# Designing a nanobody against an Amaricoccus response regulator

The target is a DNA-binding NtrC family response regulator from Amaricoccus, possibly just one domain of it.

Target sequence: MKTSLTSLEDILLLEDDALISLDTEDMLLSLGAGRVHVAHSLDEAEGIIARQKLDAAVLDLVIGAARSEDLARRLVEQSMPVIFASGYGDVGAIAEGLEHVPTVRKPYSAQALEAALAAAFSGYKMN

Starting nanobody, numbered sequentially along the chain: QVQLVESGGGLVQPGGSLRLSCAASGFTFSSSEMYWVRQAPGKGPEWLSHMSPSGKSTKYTDSVKGRFTISRDNAKNTLYLQMNSLKPDDTAVYYCVALTIDPMSNAYWGQGTQVTVSS

In silico complex, binder last:
């Protein structure tokens, strides 16, 4: 079965590591993204969200000293498809109420990224 | 090697019930996000239900909420979908999907089991 990701015109990617962000941007473009908007901090992500219509978000769970869960919760409440990317050594449970948000562990394959996004596109319609 | 094998499909009359099973092997089942996905003829895949790795969260699309129940048995590495009050519109191939995290994130699909709801 092939997953269709027909609503990937503008994707937010929150990732502070330059090599990971370049690799993930390439994967997203190969999956059919029209444009990937890369943010290296929560402040940059807020700026992009304020000025750009977005179809989905890929959020590093821990970025610098901050966690992206508050941002993710707001986007999910707006019915935006969201996935988390978690790094090695990220400890602690995913915040209550976000356990359904698909999570990929770094490093991740293009197949995992595709499946997580497909699940997130369906998941914003669940419960 | 990773395997997901669905079973329990078949022909059932409207209003009937079926229980699907998905036997998992080759990965850490309890760490994986699990989904049921169906595909009807001529339609795109519909992601029906999600079970979180912790087991604390289950989610359903409106089309199946209240009729279908996702569950898991970690001792048997098996995911289930209890389907009640079946309708002709539920006719599809049903797949389980695992989003794994060890040693890296990957996605695996079963081969599917056919469910046909017809008079």
């Amino acid at each position: 079965m092939k997953t269709s990701l027909t609503s990937l015109e503008d994707i937010l990617l929150l990732e502070d590591d330059a090599l990971i962000s370049l690799d993930t941007e390439d994967m997203l473009l190969s999956l059919g993204a029209g444009r990937v908007h890369v943010a290296h901090s929560l402040d940059e992500a807020e700026g992009i969200i304020a000025r750009q219509k977005l179809d989905a978000a890929v959020l590093d769970l821990v970025i610098g000293a901050a966690r992206s869960e508050d941002l993710a919760r707001r986007l999910v409440e707006q019915s935006m498809p969201v996935i988390f990317a978690s790094g090695y050594g990220d400890v602690g449970a995913i915040a209550e109420g976000l356990e359904h948000v698909p999570t990929v562990r770094k490093p991740y394959s293009a197949q995992a990224l595709e499946a997580a996004l497909a699940a997130a596109f369906s998941g914003y319609k669940m419960n | 090697q990773v395997q997901l094998v669905e079973s329990g499909g078949g022909l059932v009359q409207p209003g009937g019930s079926l229980r699907l099973s998905c036997a998992a092997s080759g990965f850490t089942f309890s760490s994986s996000e699990m989904y049921w996905v169906r595909q009807a003829p001529g339609k795109g895949p519909e992601w029906l239900s999600h079970m979180s790795p912790s087991g604390k969260s289950t989610k359903y699309t409106d089309s199946v909420k209240g009729r279908f129940t996702i569950s898991r048995d970690n001792a048997k590495n098996t995911l289930y979908l209890q389907m009640n009050s079946l309708k002709p519109d539920d006719t599809a191939v049903y797949y389980c999907v695992a989003l794994t995290i060890d040693p890296m994130s990957n996605a695996y699909w079963g081969q599917g089991t056919q469910v046909t709801v017809s008079s």

All structures and binding outcomes here are computed, and none is measured.

## Lys59 to Trp, Ile101 to Leu

Q: What would you expect from these substitutions in the binder's CDR2 and CDR3 loops?

A: Expect weaker binding than the starting design, likely. The pose shifts, and Trp59 lies against the target's Ser122, whereas Lys59 met His100 and Met126. Leu101 only grazes the target's Arg105, where Ile101 rested.

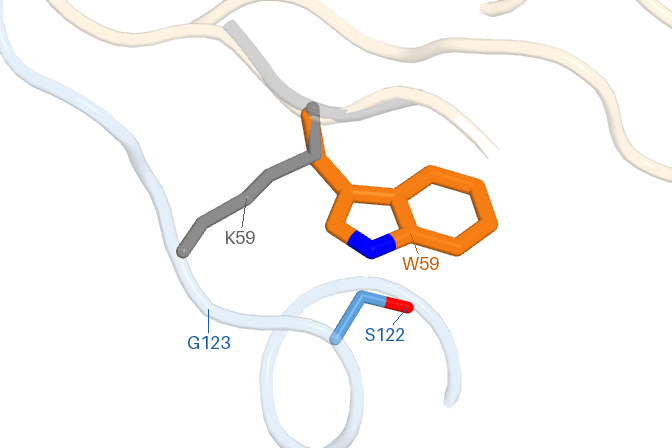
Lys59 to Trp near the target's Ser122 and Gly123, with the old binder overlaid on the new pose (old side chain gray, new orange, target blue). Each close-up shows one of several predicted models, with close polar atoms joined by dashes; a bond that most other predictions lack is treated as absent in the text.

## Ser57 to Gln, Met104 to Pro

Q: Does this CDR2 and CDR3 pair damage binding?

A: It does; predicted binding suffers. Gln57 keeps serine's contact with the target's Glu99. Methionine at 104 spanned the target's Pro107, Tyr108 and Ser109, but compact proline reaches only Pro107. The binder's Asp102 also loses its salt bridge to the target's Arg105.

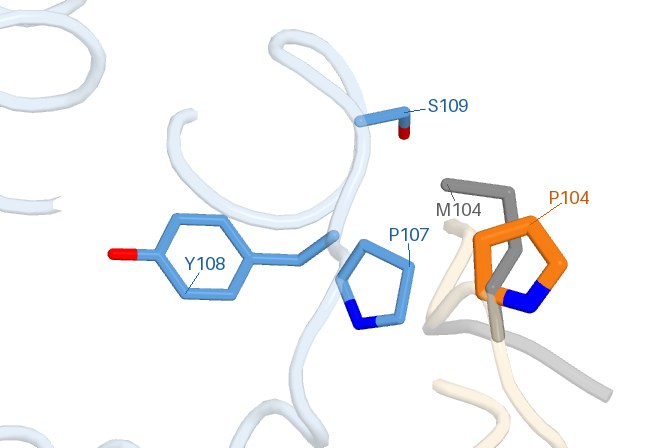
Met104 to Pro beside the target's Pro107, Tyr108 and Ser109.

## Lys59 to Trp, Met104 to Pro

Q: Does this combination give the target a stronger partner than the best design so far?

A: No, a weaker one is predicted. Trp59 meets the target's His100 and Gly123 but gives up Met126. Pro104 touches the target's Pro107 and Tyr108, and the binder's Asp102 again loses its salt bridge.

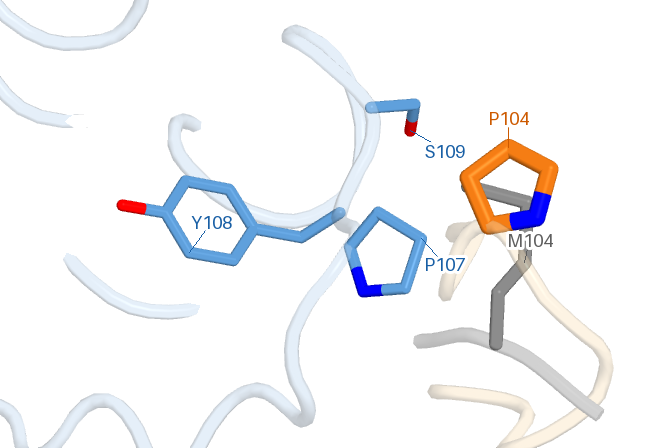
Met104 to Pro with the target's Pro107, Tyr108 and Ser109.

## Glu33 to Arg, Tyr35 to Ile, Ser57 to Thr, Asp102 to Glu

Q: Does this variant, altered in all three loops, gain or lose affinity?

A: It loses predicted affinity. Arg33 adds a hydrogen bond to the backbone of the target's Glu99, and Thr57 moves from Glu99 to His100. But the smaller Ile35 hardly reaches the target's Ala119, where tyrosine rested, and Glu102 keeps the charge without keeping the salt bridge.

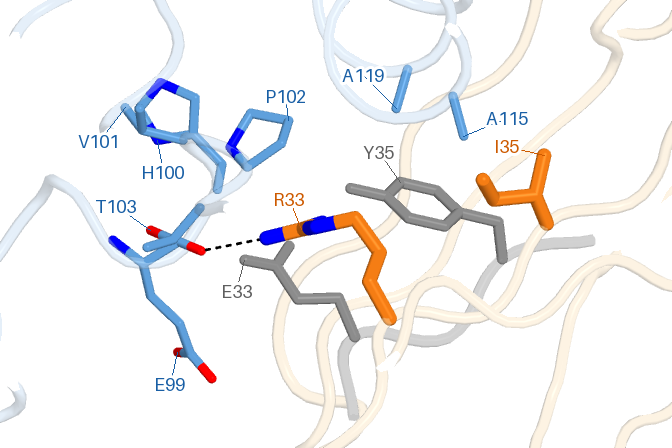
Glu33 to Arg and Tyr35 to Ile, with the target's Glu99 to Thr103, Ala115 and Ala119.

## Ser57 to Gln, Thr58 to Ala, Lys59 to Trp, Met104 to Pro

Q: How would three CDR2 substitutions and a CDR3 proline change the interaction?

A: They would strengthen it, the prediction says. Trp59 keeps lysine's contacts with the target's His100 and Met126, and its broad ring adds Glu99 and Asn127. Gln57 stays against the target's Glu99, while Ala58 skims Asn127. Pro104 reaches only the target's Pro107, and the salt bridge goes.

Only Ala58 is absent from the earlier losing designs. It may help the loop seat Trp59, but it is never tried alone. All four substitutions carry forward.

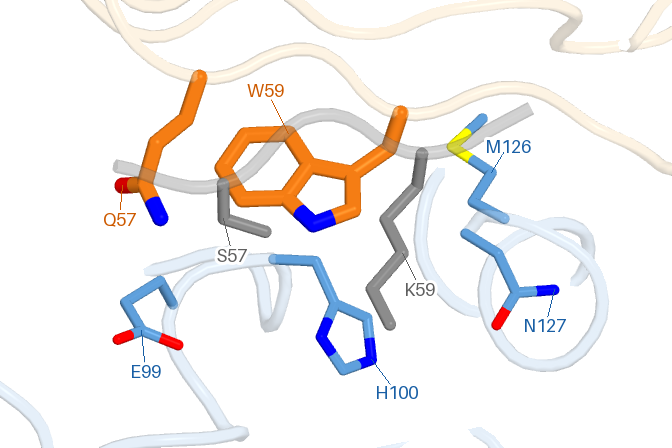
Lys59 to Trp and Ser57 to Gln beside the target's Glu99, His100, Met126 and Asn127.

## Leu99 to Met, Ser105 to Asn

Q: Is this CDR3 variant worth synthesizing for tighter binding?

A: No, it is predicted to bind far worse than the best design so far, with no reliable pose. Leu99 sat against the target's Val104, Ala112 and Ala116. Ser105 hydrogen-bonded to the target's Arg105, Pro107 and Ser109, a close fit that the larger asparagine may disturb.

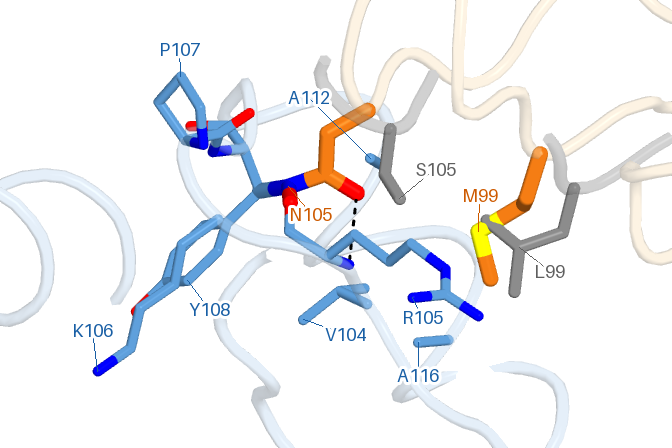
Ser105 to Asn and Leu99 to Met, with the target's Val104 to Tyr108, Ala112 and Ala116.

## Glu33 to Met, Ala58 to Thr, Trp59 to Lys, Ser105 to Ala

Q: What would you expect from two CDR2 reversions plus these CDR1 and CDR3 substitutions?

A: Expect far weaker binding; the complex cannot be placed with confidence. Glu33 had no steady contact to lose. However, the reversions remove the tryptophan ring, and Ala105 lacks the hydroxyl that bonded to the backbone of the target's Arg105.

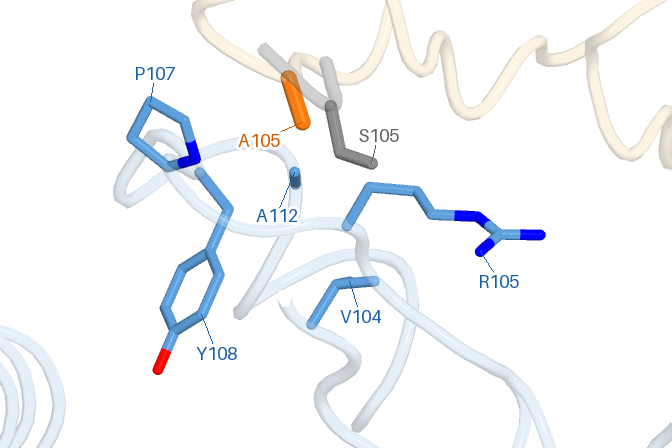
Ser105 to Ala near the target's Val104, Arg105, Pro107, Tyr108 and Ala112.

## Tyr35 to Val, Gln57 to Lys, Trp59 to His, Asn106 to Leu

Q: Do these substitutions across the three loops damage binding?

A: They do; predicted binding suffers badly, and no dependable pose emerges. Val35 and His59 both shrink aromatic contact residues, and leucine cannot copy Asn106's side-chain hydrogen bonding at the target's Ser109. Any attraction between Lys57 and the target's Glu99 apparently cannot compensate.

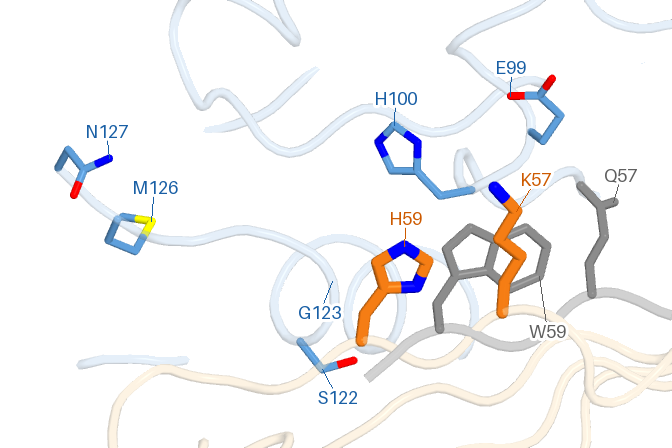
Trp59 to His and Gln57 to Lys, with the target's Glu99, His100, Ser122, Gly123, Met126 and Asn127.

## Glu33 to Gln, Thr100 to Ser

Q: Does this CDR1 and CDR3 pair give the target a stronger partner?

A: Yes, a stronger one is predicted. Where Glu33 made no steady contact, Gln33 hydrogen-bonds to the backbone of the target's Val101 and Thr103 and rests against Pro102. Its amide can donate hydrogen bonds, which a charged carboxylate cannot. The binder's Ala58 also gains a backbone bond with the target's Asn127.

Binder position 100 has no steady contact before or after, so Gln33 is the likelier cause, though it is not isolated. Both substitutions carry forward.

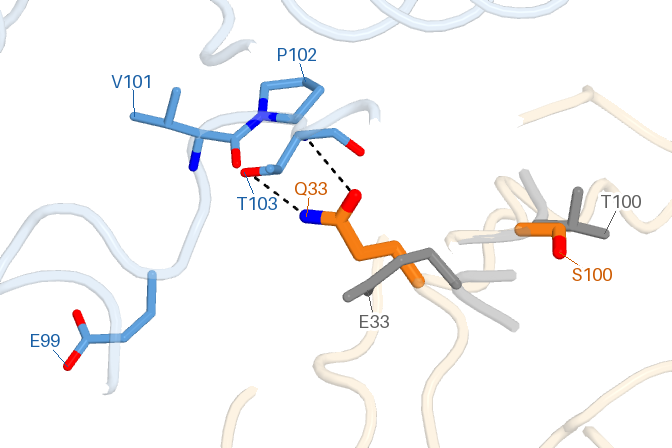
Glu33 to Gln and Thr100 to Ser near the target's Glu99, Val101, Pro102 and Thr103.

## Gln33 to Asn, Gln57 to Asn, Trp59 to Asn, Asn106 to Tyr

Q: Does this variant gain or lose affinity against the best design so far?

A: It loses a great deal of predicted affinity. Asn33, one carbon shorter than glutamine, loses its hold on the target's backbone. Asn57 still meets the target's Glu99, but Asn59 only brushes the surface tryptophan covered. Tyr106 trades a hydrogen bond to the target's Ser109 for contact with Gln111.

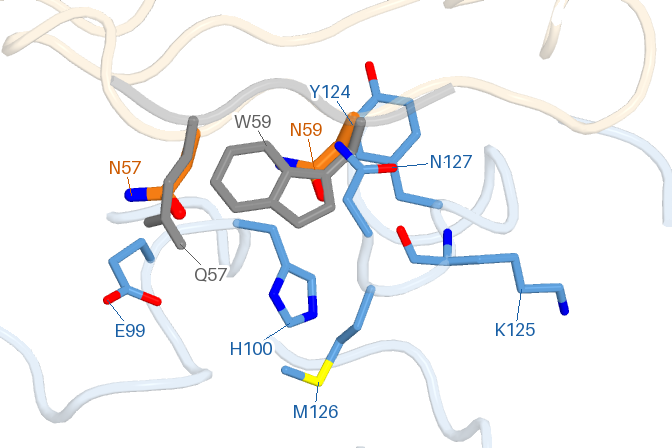
Trp59 to Asn and Gln57 to Asn, with the target's Glu99, His100 and Tyr124 to Asn127.

## Leu99 to Arg, Pro104 to Trp

Q: How would these CDR3 substitutions change the interaction?

A: They would weaken it sharply in the model, leaving no trustworthy pose. Leu99 lay among the target's nonpolar Pro102, Ala112 and Ala116, probably a poor home for a charge. Tryptophan also adds bulk where Pro104 met the target's Pro107.

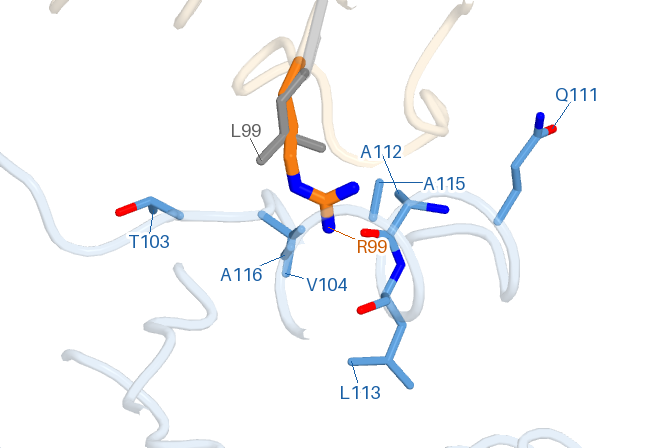
Leu99 to Arg, overlaid on the earlier design's pose, near the target's Val104, Ala112 and Ala116.

## Gln57 to Leu, Ala58 to Gly, Pro104 to Leu, Ser105 to Asp

Q: Is this CDR2 and CDR3 variant worth synthesizing?

A: No, it is predicted to bind far worse, and its placement is uncertain. Gaining glycine and losing proline may loosen both loops. Leu57 brings a nonpolar side chain to the target's Glu99, and Asp105 cannot donate serine's hydrogen bond to the backbone of the target's Arg105.

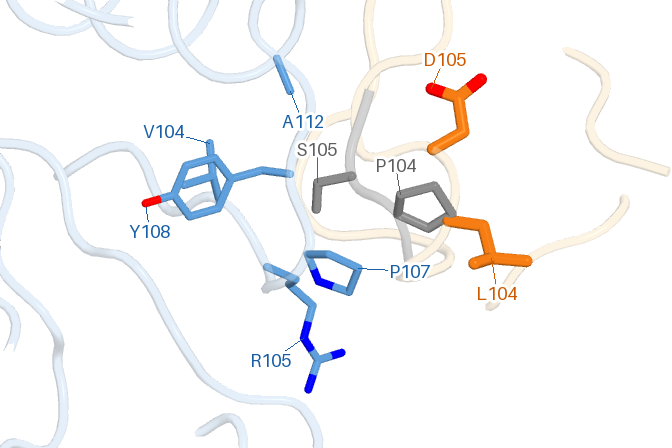
Ser105 to Asp and Pro104 to Leu, with the target's Val104, Arg105, Pro107, Tyr108 and Ala112.

## Ile101 to Glu, Pro103 to Asp

Q: What would you expect from two new acids in CDR3?

A: Expect far weaker binding, likely. Glu101 touches the target's Arg105 more fully than isoleucine did and hydrogen-bonds to it through its own backbone, but neither acid forms a salt bridge. Position 103 moves from the target's Arg105 to Pro107. Elsewhere, the binder's Gln33 loses the target's Val101 and Pro102, suggesting a disturbed fit.

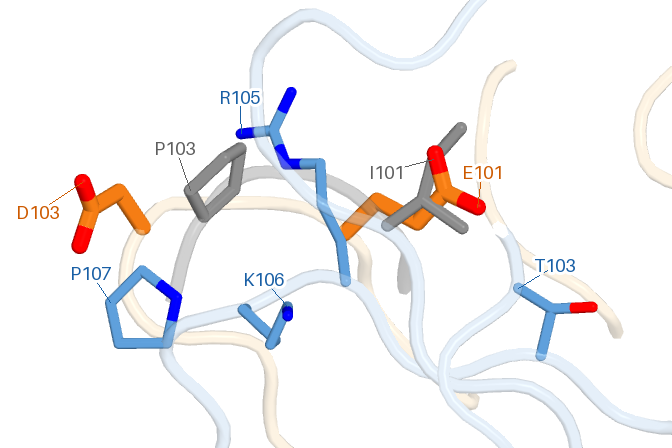
Ile101 to Glu and Pro103 to Asp near the target's Thr103, Arg105, Lys106 and Pro107.

## His50 to Tyr, Ala58 to His, Ser105 to Thr, Asn106 to Leu

Q: Do these substitutions in and around CDR2 and CDR3 damage binding?

A: They do; predicted binding suffers. Tyr50 gains a hydrogen bond to the backbone of the target's Glu99 but leaves Tyr124, and His58 loses the backbone bond with the target's Asn127. Thr105 retains a hydroxyl and the bond to the target's Arg105, yet loses backbone pairing with Pro107 and Ser109. Leu106 drops asparagine's hydrogen bond.

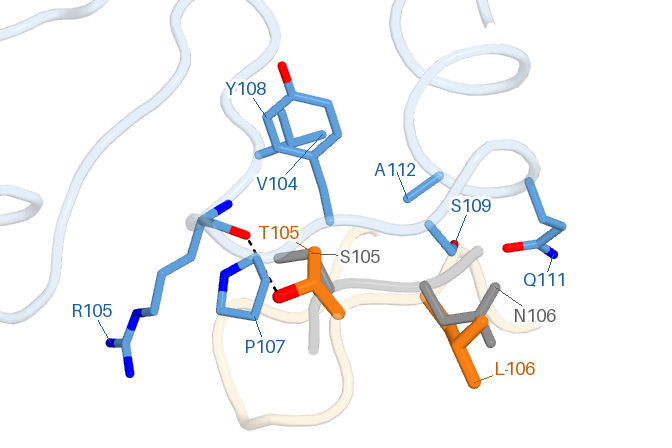
Ser105 to Thr and Asn106 to Leu, with target residues including Arg105, Pro107 and Ser109.

## Gln33 to Val, Leu99 to Gln

Q: Does this CDR1 and CDR3 pair give the target a stronger partner?

A: No, a far weaker one is predicted, without a credible pose. Valine cannot make Gln33's side-chain hydrogen bonds, and Gln99 brings a polar amide to leucine's nonpolar patch. Either could be responsible.

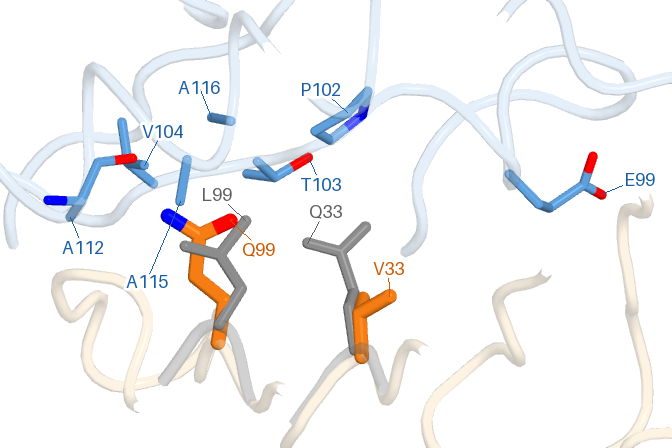
Leu99 to Gln and Gln33 to Val, overlaid on the earlier design's pose, near the target's Pro102, Thr103, Ala112 and Ala116.

## Gln33 to Ser, Trp59 to His, Leu99 to Glu, Ala107 to Pro

Q: Does this variant gain or lose affinity?

A: It loses predicted affinity heavily, and the model settles on no convincing complex. Ser33 is probably too short to replace glutamine, His59 offers a smaller ring, and Glu99 puts a charge at leucine's site. Pro107 constrains the binder's backbone where alanine touched the target's Gln111.

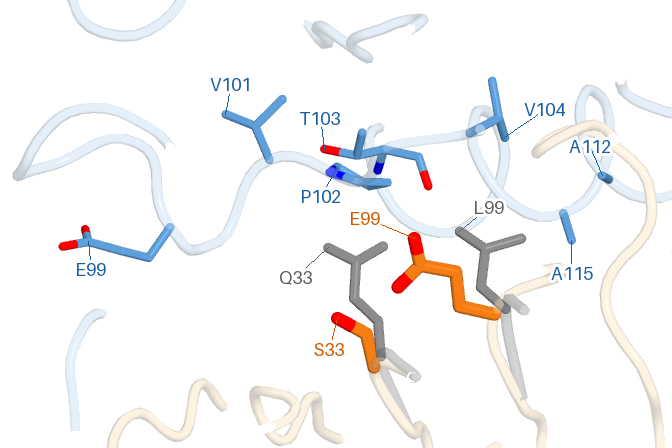
Leu99 to Glu and Gln33 to Ser, overlaid on the earlier design's pose, near the target's Val101, Pro102, Thr103 and Ala112.

## The best design overall

The design carrying Gln33, Gln57, Ala58, Trp59, Ser100 and Pro104 is predicted to bind far better than the start, with a confidently modelled interface.

Final sequence: QVQLVESGGGLVQPGGSLRLSCAASGFTFSSSQMYWVRQAPGKGPEWLSHMSPSGKQAWYTDSVKGRFTISRDNAKNTLYLQMNSLKPDDTAVYYCVALSIDPPSNAYWGQGTQVTVSS

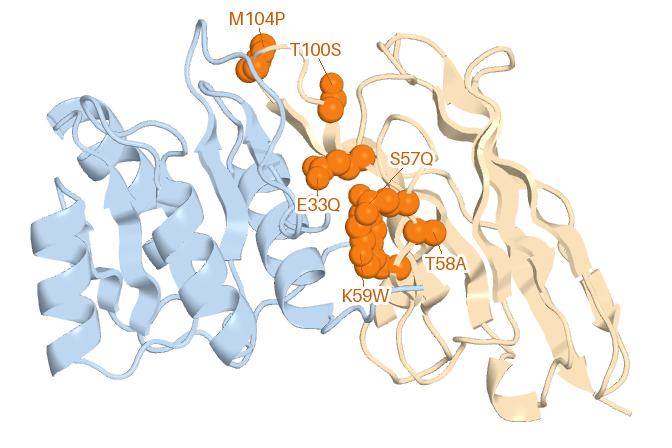
The final complex, with the target pale blue, the binder pale orange and side chains that differ from the start as orange spheres.

## What this target wants from a binder

The predictions favor small, well-placed hydrogen-bonding groups along the target's Val101 to Ser109: glutamine at binder position 33, serine at 105 and asparagine at 106. They favor nonpolar cover for the target's helix, with Leu99 against Ala112 and Ala116, and Tyr35 and framework Trp47 against Ala119.

In CDR2 they favor Trp59 in company with Gln57 and Ala58. Its ring bridges the target's Glu99 and His100 and its tail, where the backbone of binder positions 58 and 60 pairs with Asn127 and Lys125. The starting salt bridge from the binder's Asp102 appears dispensable.

The predictions argue against replacing the binder's Leu99 or Ser105, even conservatively, against shortening Gln33 or shrinking Trp59, and against acids at both 101 and 103. Every design changes several residues at once, so these single-position preferences remain inferences.